# A nanobody against a nuclear transport factor 2 family protein

The site on this nuclear transport factor 2 family protein from Nitratireductor mixes charged, polar and aliphatic side chains across helices, a strand and loops. A binder must cover the nonpolar surface while repaying polar groups for the water they lose. All structures and binding outcomes here come from computation rather than experiment.

Target sequence: MELKGSRDCGNSPKNQRVQDLSVALAAGDEATLSQLVDEDAVWEIAGRRIVEGRKAIIAAAGAPEVEALTVNHAIAHGRAGAANGRLRLANGDGMAFCDILEFTNAKARSVRRITTLRVPL

Starting nanobody, numbered sequentially rather than by an antibody scheme: QVQLVESGGGLVQAGGTLKLSCAASGSISSFYSMAWYRQAPGKQRELVASINRYGGTTYADSVKGRFTISKDNAENTLYLRMNSLKPEDTAVYYCKALRLGYGSDDDYWGQGTQVTVSS

Predicted complex (target, then binder):
Amino acid sequence: MELKGSRDCGNSPKNQRVQDLSVALAAGDEATLSQLVDEDAVWEIAGRRIVEGRKAIIAAAGAPEVEALTVNHAIAHGRAGAANGRLRLANGDGMAFCDILEFTNAKARSVRRITTLRVPL
Amino acid sequence: QVQLVESGGGLVQAGGTLKLSCAASGSISSFYSMAWYRQAPGKQRELVASINRYGGTTYADSVKGRFTISKDNAENTLYLRMNSLKPEDTAVYYCKALRLGYGSDDDYWGQGTQVTVSS
Repeated sequence: MELKGSRDCGNSPKNQRVQDLSVALAAGDEATLSQLVDEDAVWEIAGRRIVEGRKAIIAAAGAPEVEALTVNHAIAHGRAGAANGRLRLANGDGMAFCDILEFTNAKARSVRRITTLRVPL
Repeated sequence: QVQLVESGGGLVQAGGTLKLSCAASGSISSFYSMAWYRQAPGKQRELVASINRYGGTTYADSVKGRFTISKDNAENTLYLRMNSLKPEDTAVYYCKALRLGYGSDDDYWGQGTQVTVSS
């Protein structure tokens, strides 16, 4: 998967963690998701489905296959985080995306809820 | 500016073992990923192995089961343990680090260390 990171990440560990989660969801990165996603977390893919639990989230991540990901913004405030950008699927389709994150606490160490919006370009 | 310096290369007989090190002049915990690349004479530089800051690893098919990538954040060092070496593994090995999203996506490269595997 080709990657471009956000300018927002600079010296911000919280913004980096928000970006890293969006990258891991797109890539199907089990190692990263195992560290960043709570065991009982919920992933809502808006207008499509709800995926319950870390195991199911890892199984659903990386499908459909993403060939390229560009993160425009990655921001965190308190217990909330958001990343947005563009992606290209392996079939050539382009999409805009936004991932909204709810952390277990303000340290933003792990995520209990993910809401994803994807819109065809 | 982070500098990367490889060491541990040399001449070894086929079936032998080497451990490469890559020492960074600064903290490696800020990198999204680190990797080993290699380039044999007349060939393109190719990925050997990578590790991200969460421990996710990737290996080239030609080295799976023989090579192990690891890192030590406290020592700011990346490692490659190479077992069951073959003449085809002869190359200059390069350390790479990626800083993702720090104003720009920055690649840092070492100068390389020669590995020569004799039959």

Each mutant is built on, and compared with, the parent sequence, meaning the best design so far. Mutations are always in the binder, and target residues are identified as such.

## Contacts with the target's charged residues

R53→S changes a CDR2 arginine that forms a salt bridge with target D20 and a hydrogen bond to target Q16. The complex is predicted to be far less stable, and no reliable binding geometry emerges. Serine probably lacks the reach and charge to serve these helical residues.

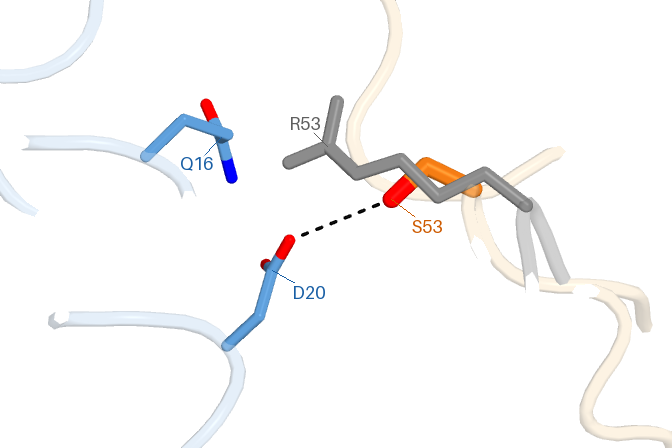
R53→S beside target Q16 and D20, with the old side chain gray, the new one orange and target residues blue. Here and below, any dashes link polar atoms that lie close in one sampled model; some don't hold up in repeat predictions, and the text doesn't count them.

G103→N adds a side chain in CDR3, where glycine only grazes target R7. Binding would probably be compromised. The asparagine does hydrogen-bond to R7, so the contacts do not explain the loss; the loop may need glycine's flexibility.

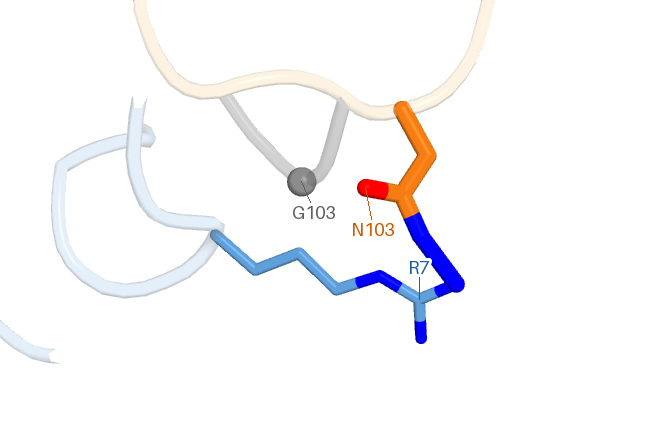
G103→N near target R7, with the old binder overlaid on the new pose.

## CDR2 and CDR3 across the site

G55→Y + Y102→N replaces a CDR2 glycine that brushes target A31 and a CDR3 tyrosine resting on target G10. The mutant is expected to bind much more loosely and has no dependable pose. Crowding at 55 or lost packing at 102 could be responsible.

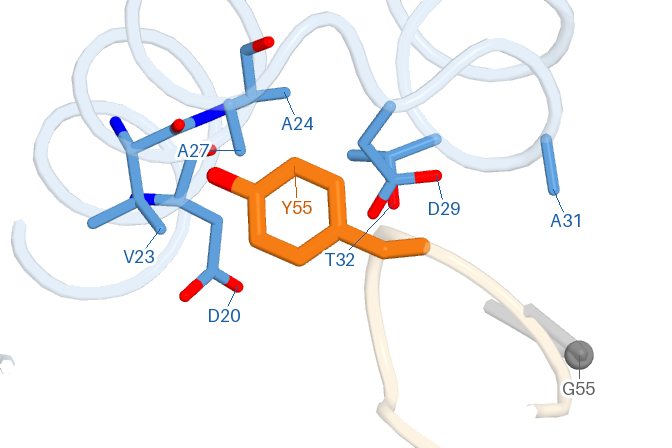
G55→Y overlaid on the earlier pose, near target D20, D29, A31 and T32.

R53→T + Y54→V alters the salt-bridging arginine and its neighbor, which hydrogen-bonds to target D20 and Q35 and packs against target D20, T32, Q35 and L36. The prediction is sharply reduced binding, with no clear placement. Neither short side chain seems able to reach as far as the one it replaces.

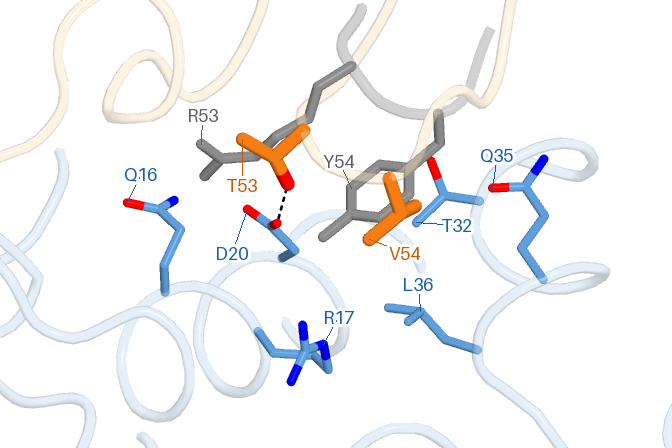
R53→T + Y54→V with target Q16, D20, T32, Q35 and L36.

N52→T + L100→T changes a CDR2 asparagine hydrogen-bonded to target D29 and a CDR3 leucine lying on the strand at target L3, K4 and G5. Predicted binding goes down steeply, and the pose becomes uncertain. Threonine may offer too little hydrocarbon at 100, though the mutation at 52 could matter as much.

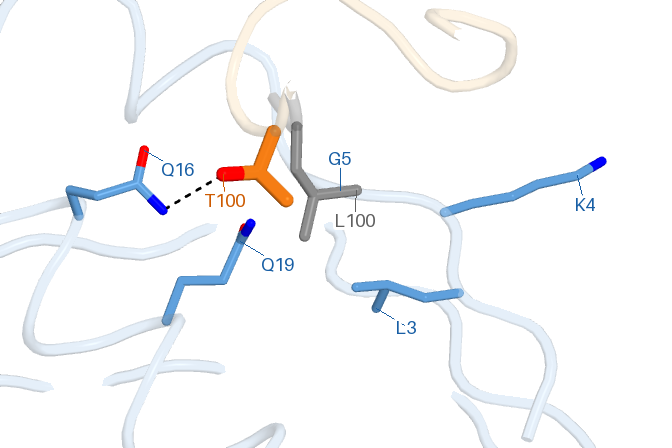
L100→T beside target L3, K4 and G5.

N52→S + L100→I alters the same contacts, with target D29 and the strand. Against the parent sequence, it ranks far higher for predicted binding, and both mutations are carried forward. The binder shifts: S52 packs against target A31 and T32, and I100 against target V23. In CDR1, Y32 gains packing on target D29 and hydrogen bonds to target D29 and T32. Y54 gives up its backbone hydrogen bond with target Q35, and Y102 leaves target G10. The new seating probably explains the gain, but neither mutation can be credited alone.

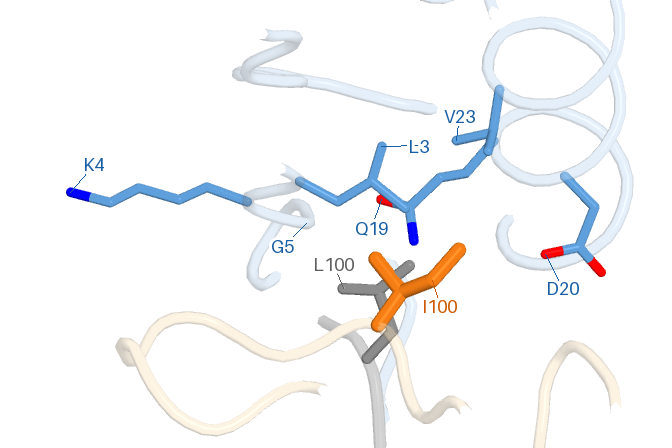
L100→I with target L3, K4, G5 and V23.

## The target strand and the helical face

D105→S replaces a CDR3 aspartate that originally touched target K4 and G5 but now has no steady partner. The complex is predicted to be more stable, and this mutant becomes the parent sequence. S105 packs on target L3 and hydrogen-bonds to its backbone, including through its own main chain. Elsewhere, S52 gains a hydrogen bond to the backbone of target A31, T58 packs on target E30, and I100 reaches target L3. A small neutral residue can plausibly approach the strand without the cost of burying a charge.

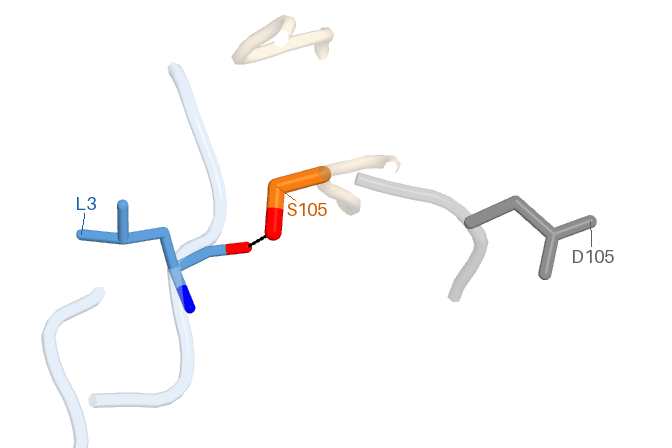
D105→S at target L3, with the old binder overlaid on the new pose.

Y54→N + S105→M changes that serine against target L3, together with the tyrosine that now spans target R17, D20, T32, Q35 and L36. Binding would probably be severely compromised, and no trustworthy pose is found. Asparagine may cover too little of the helices, or methionine may obstruct the strand pairing.

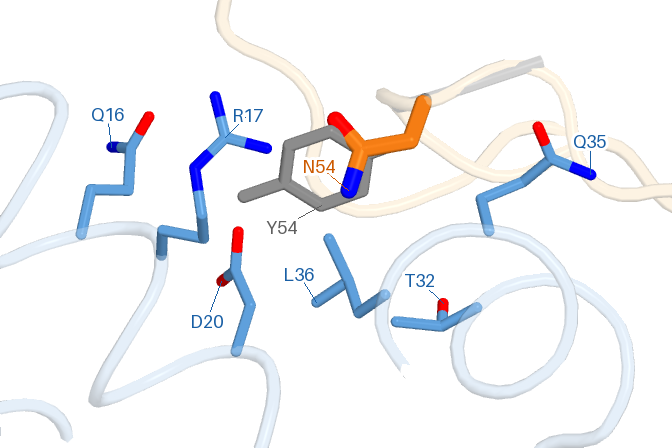
Y54→N overlaid on the earlier pose, among target R17, D20, T32, Q35 and L36.

## The binder's aromatic positions and their surroundings

Y54→L changes only the tyrosine, which hydrogen-bonds to target D20 besides packing on the helices. The mutant is expected to bind more loosely. Leucine keeps target Q35 and L36 but loses target R17, D20 and T32, and S52 loses its hydrogen bond to target A31. Hydrophobicity alone appears insufficient here, where the ring supplies reach and the hydroxyl a partner for the carboxylate.

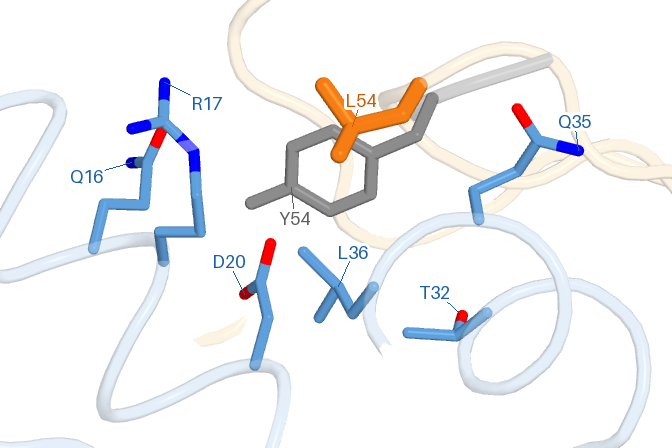
Y54→L with target R17, D20, T32, Q35 and L36.

G56→M + Y102→R replaces a CDR2 glycine skimming target A31, S34 and Q35, and a tyrosine that now packs on target S6 and R7 and hydrogen-bonds to the latter. The prediction is greatly reduced binding, without a settled pose. Methionine may crowd the helix, or the new arginine may repel target R7.

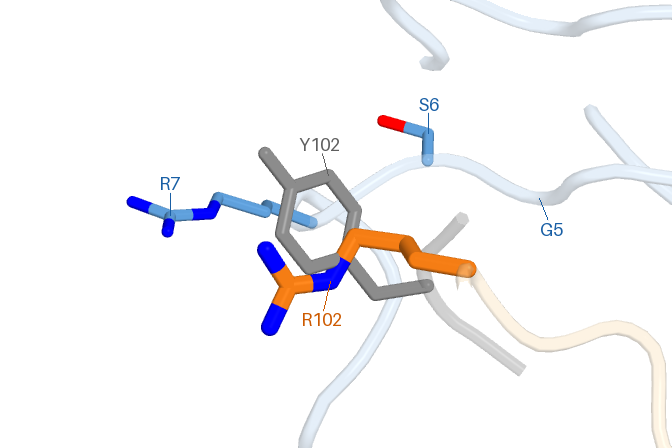
Y102→R beside target G5, S6 and R7.

Y32→N removes the CDR1 ring that packs on target D20, V23 and D29 and hydrogen-bonds to target D29 and T32. Predicted binding falls a long way. Asparagine retains none of that packing and only hydrogen-bonds to target D20, apparently a poor exchange.

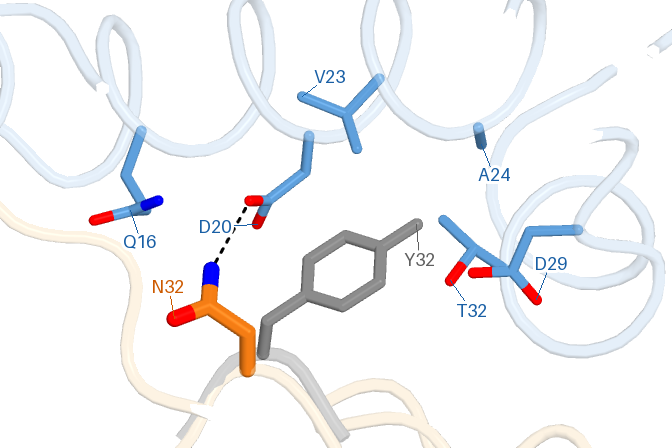
Y32→N with target D20, V23, D29 and T32.

Y32→H + G56→F alters the same tyrosine and the glycine near target A31, S34 and Q35. It ranks far below the parent sequence for predicted binding and cannot be placed reliably. Histidine may be too short to span tyrosine's partners, and phenylalanine may not fit at 56; the effects cannot be separated.

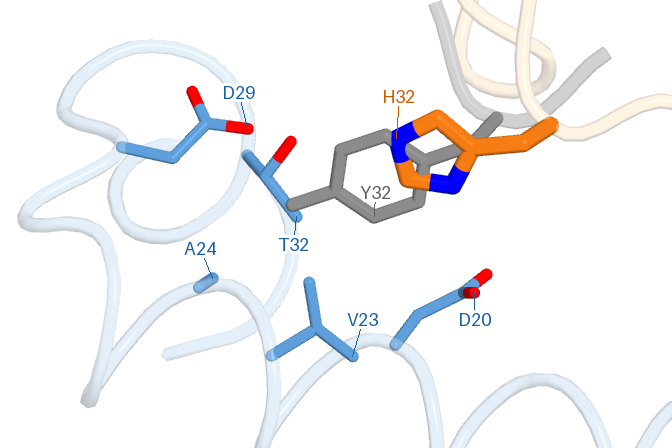
Y32→H with target D20, V23, D29 and T32.

Y102→F deletes the hydroxyl from the residue that lies on target S6 and R7 and hydrogen-bonds to R7. The complex is predicted to be about equally stable, and the parent sequence is retained. Phenylalanine keeps the packing without the hydrogen bond, suggesting that this bond adds little.

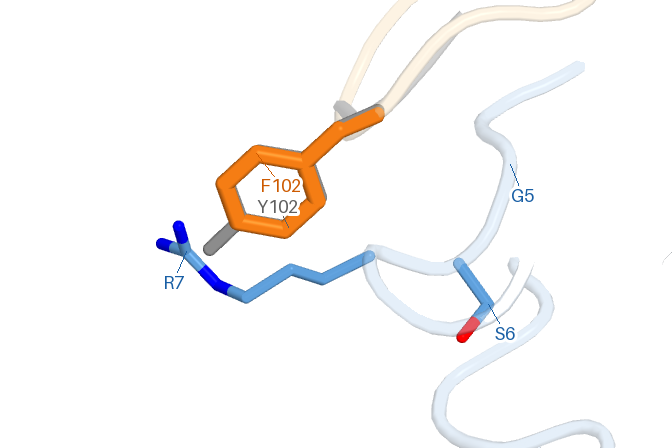
Y102→F beside target G5, S6 and R7.

Y54→W + I100→N changes the tyrosine spanning the helices and the isoleucine packed against target L3 and V23. Binding would probably be badly compromised, and the pose is unresolved. Tryptophan may be too bulky, while asparagine would put an amide against aliphatic side chains.

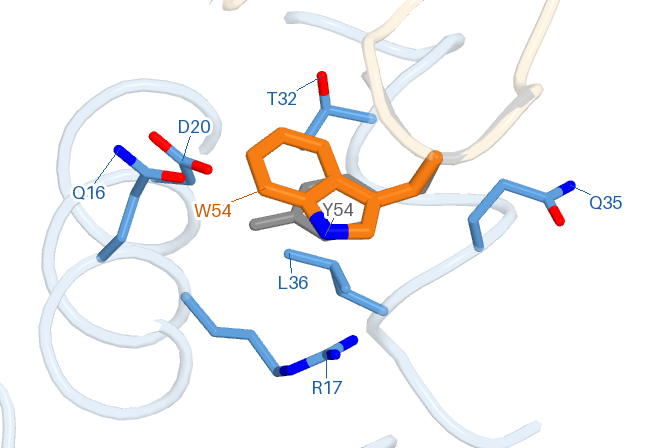
Y54→W overlaid on the earlier pose, among target R17, D20, T32, Q35 and L36.

Y32→S + S52→A trims the tyrosine contacting target D20, V23, D29 and T32 and the serine contacting target A31 and T32. The mutant is expected to bind much more loosely. S32 has no lasting partner, A52 keeps only packing on target A31, and T58 leaves target E30. Given Y32→N, losing the tyrosine could be enough, so the value of the hydroxyl at 52 remains uncertain.

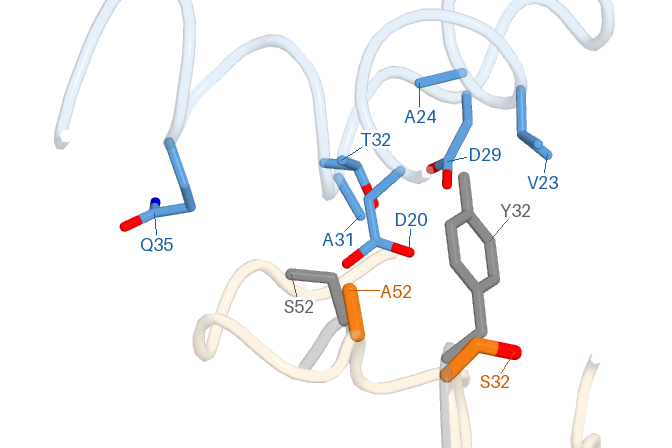
Y32→S + S52→A with target D20, V23, D29, A31 and T32.

I100→E + Y102→D puts carboxylates in place of the side chains covering target L3 and V23 and target S6 and R7. The prediction is far weaker binding, with no credible pose. A charge against leucine and valine is probably costly, and aspartate cannot reproduce a ring's packing.

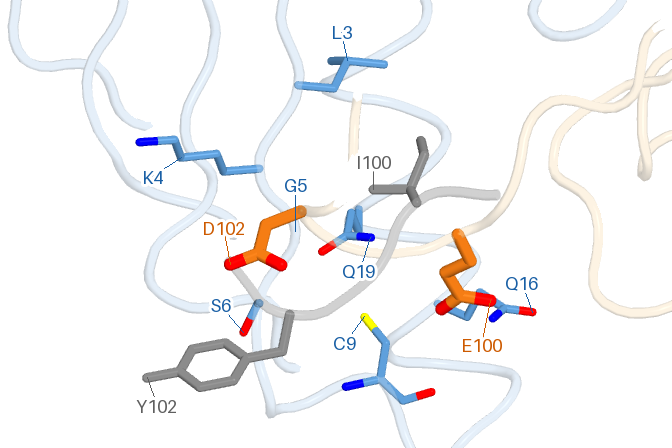
I100→E + Y102→D overlaid on the earlier pose, near target L3, G5 and S6.

## What the target asks of a binder

The best design overall carries N52→S + L100→I + D105→S. Its predicted binding is far better than that of the starting nanobody, and its interface is modelled with confidence.

Final sequence: QVQLVESGGGLVQAGGTLKLSCAASGSISSFYSMAWYRQAPGKQRELVASISRYGGTTYADSVKGRFTISKDNAENTLYLRMNSLKPEDTAVYYCKALRIGYGSSDDYWGQGTQVTVSS

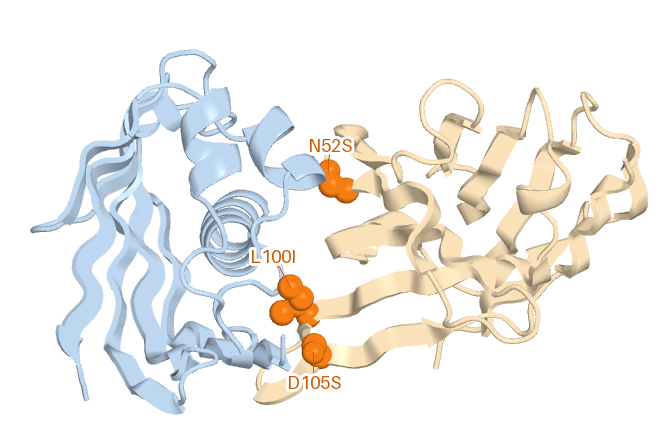
The final complex, with the target pale blue, the binder pale orange and side chains that differ from the start as orange spheres.

On the helical face, the predictions favor tyrosines at binder positions 32 and 54, each combining broad packing with hydrogen bonds, and arginine at 53 to pair with target D20. Serine at 52 fits against target A31 and T32, and isoleucine at 100 covers target L3 and V23, although their benefit is seen only as a pair.

Along the strand, they favor close backbone contact: binder G101 and G103 pair with target G5, and a small, neutral S105 with target L3. At 102, either tyrosine or phenylalanine serves against target S6 and R7.

The predictions argue against shortening binder residues 32, 53 or 54, or putting asparagine at 103. Polar or charged residues at 100, nonaromatic ones at 102 and bulk at 55, 56 or 105 also look unfavorable, but that evidence comes only from double mutants.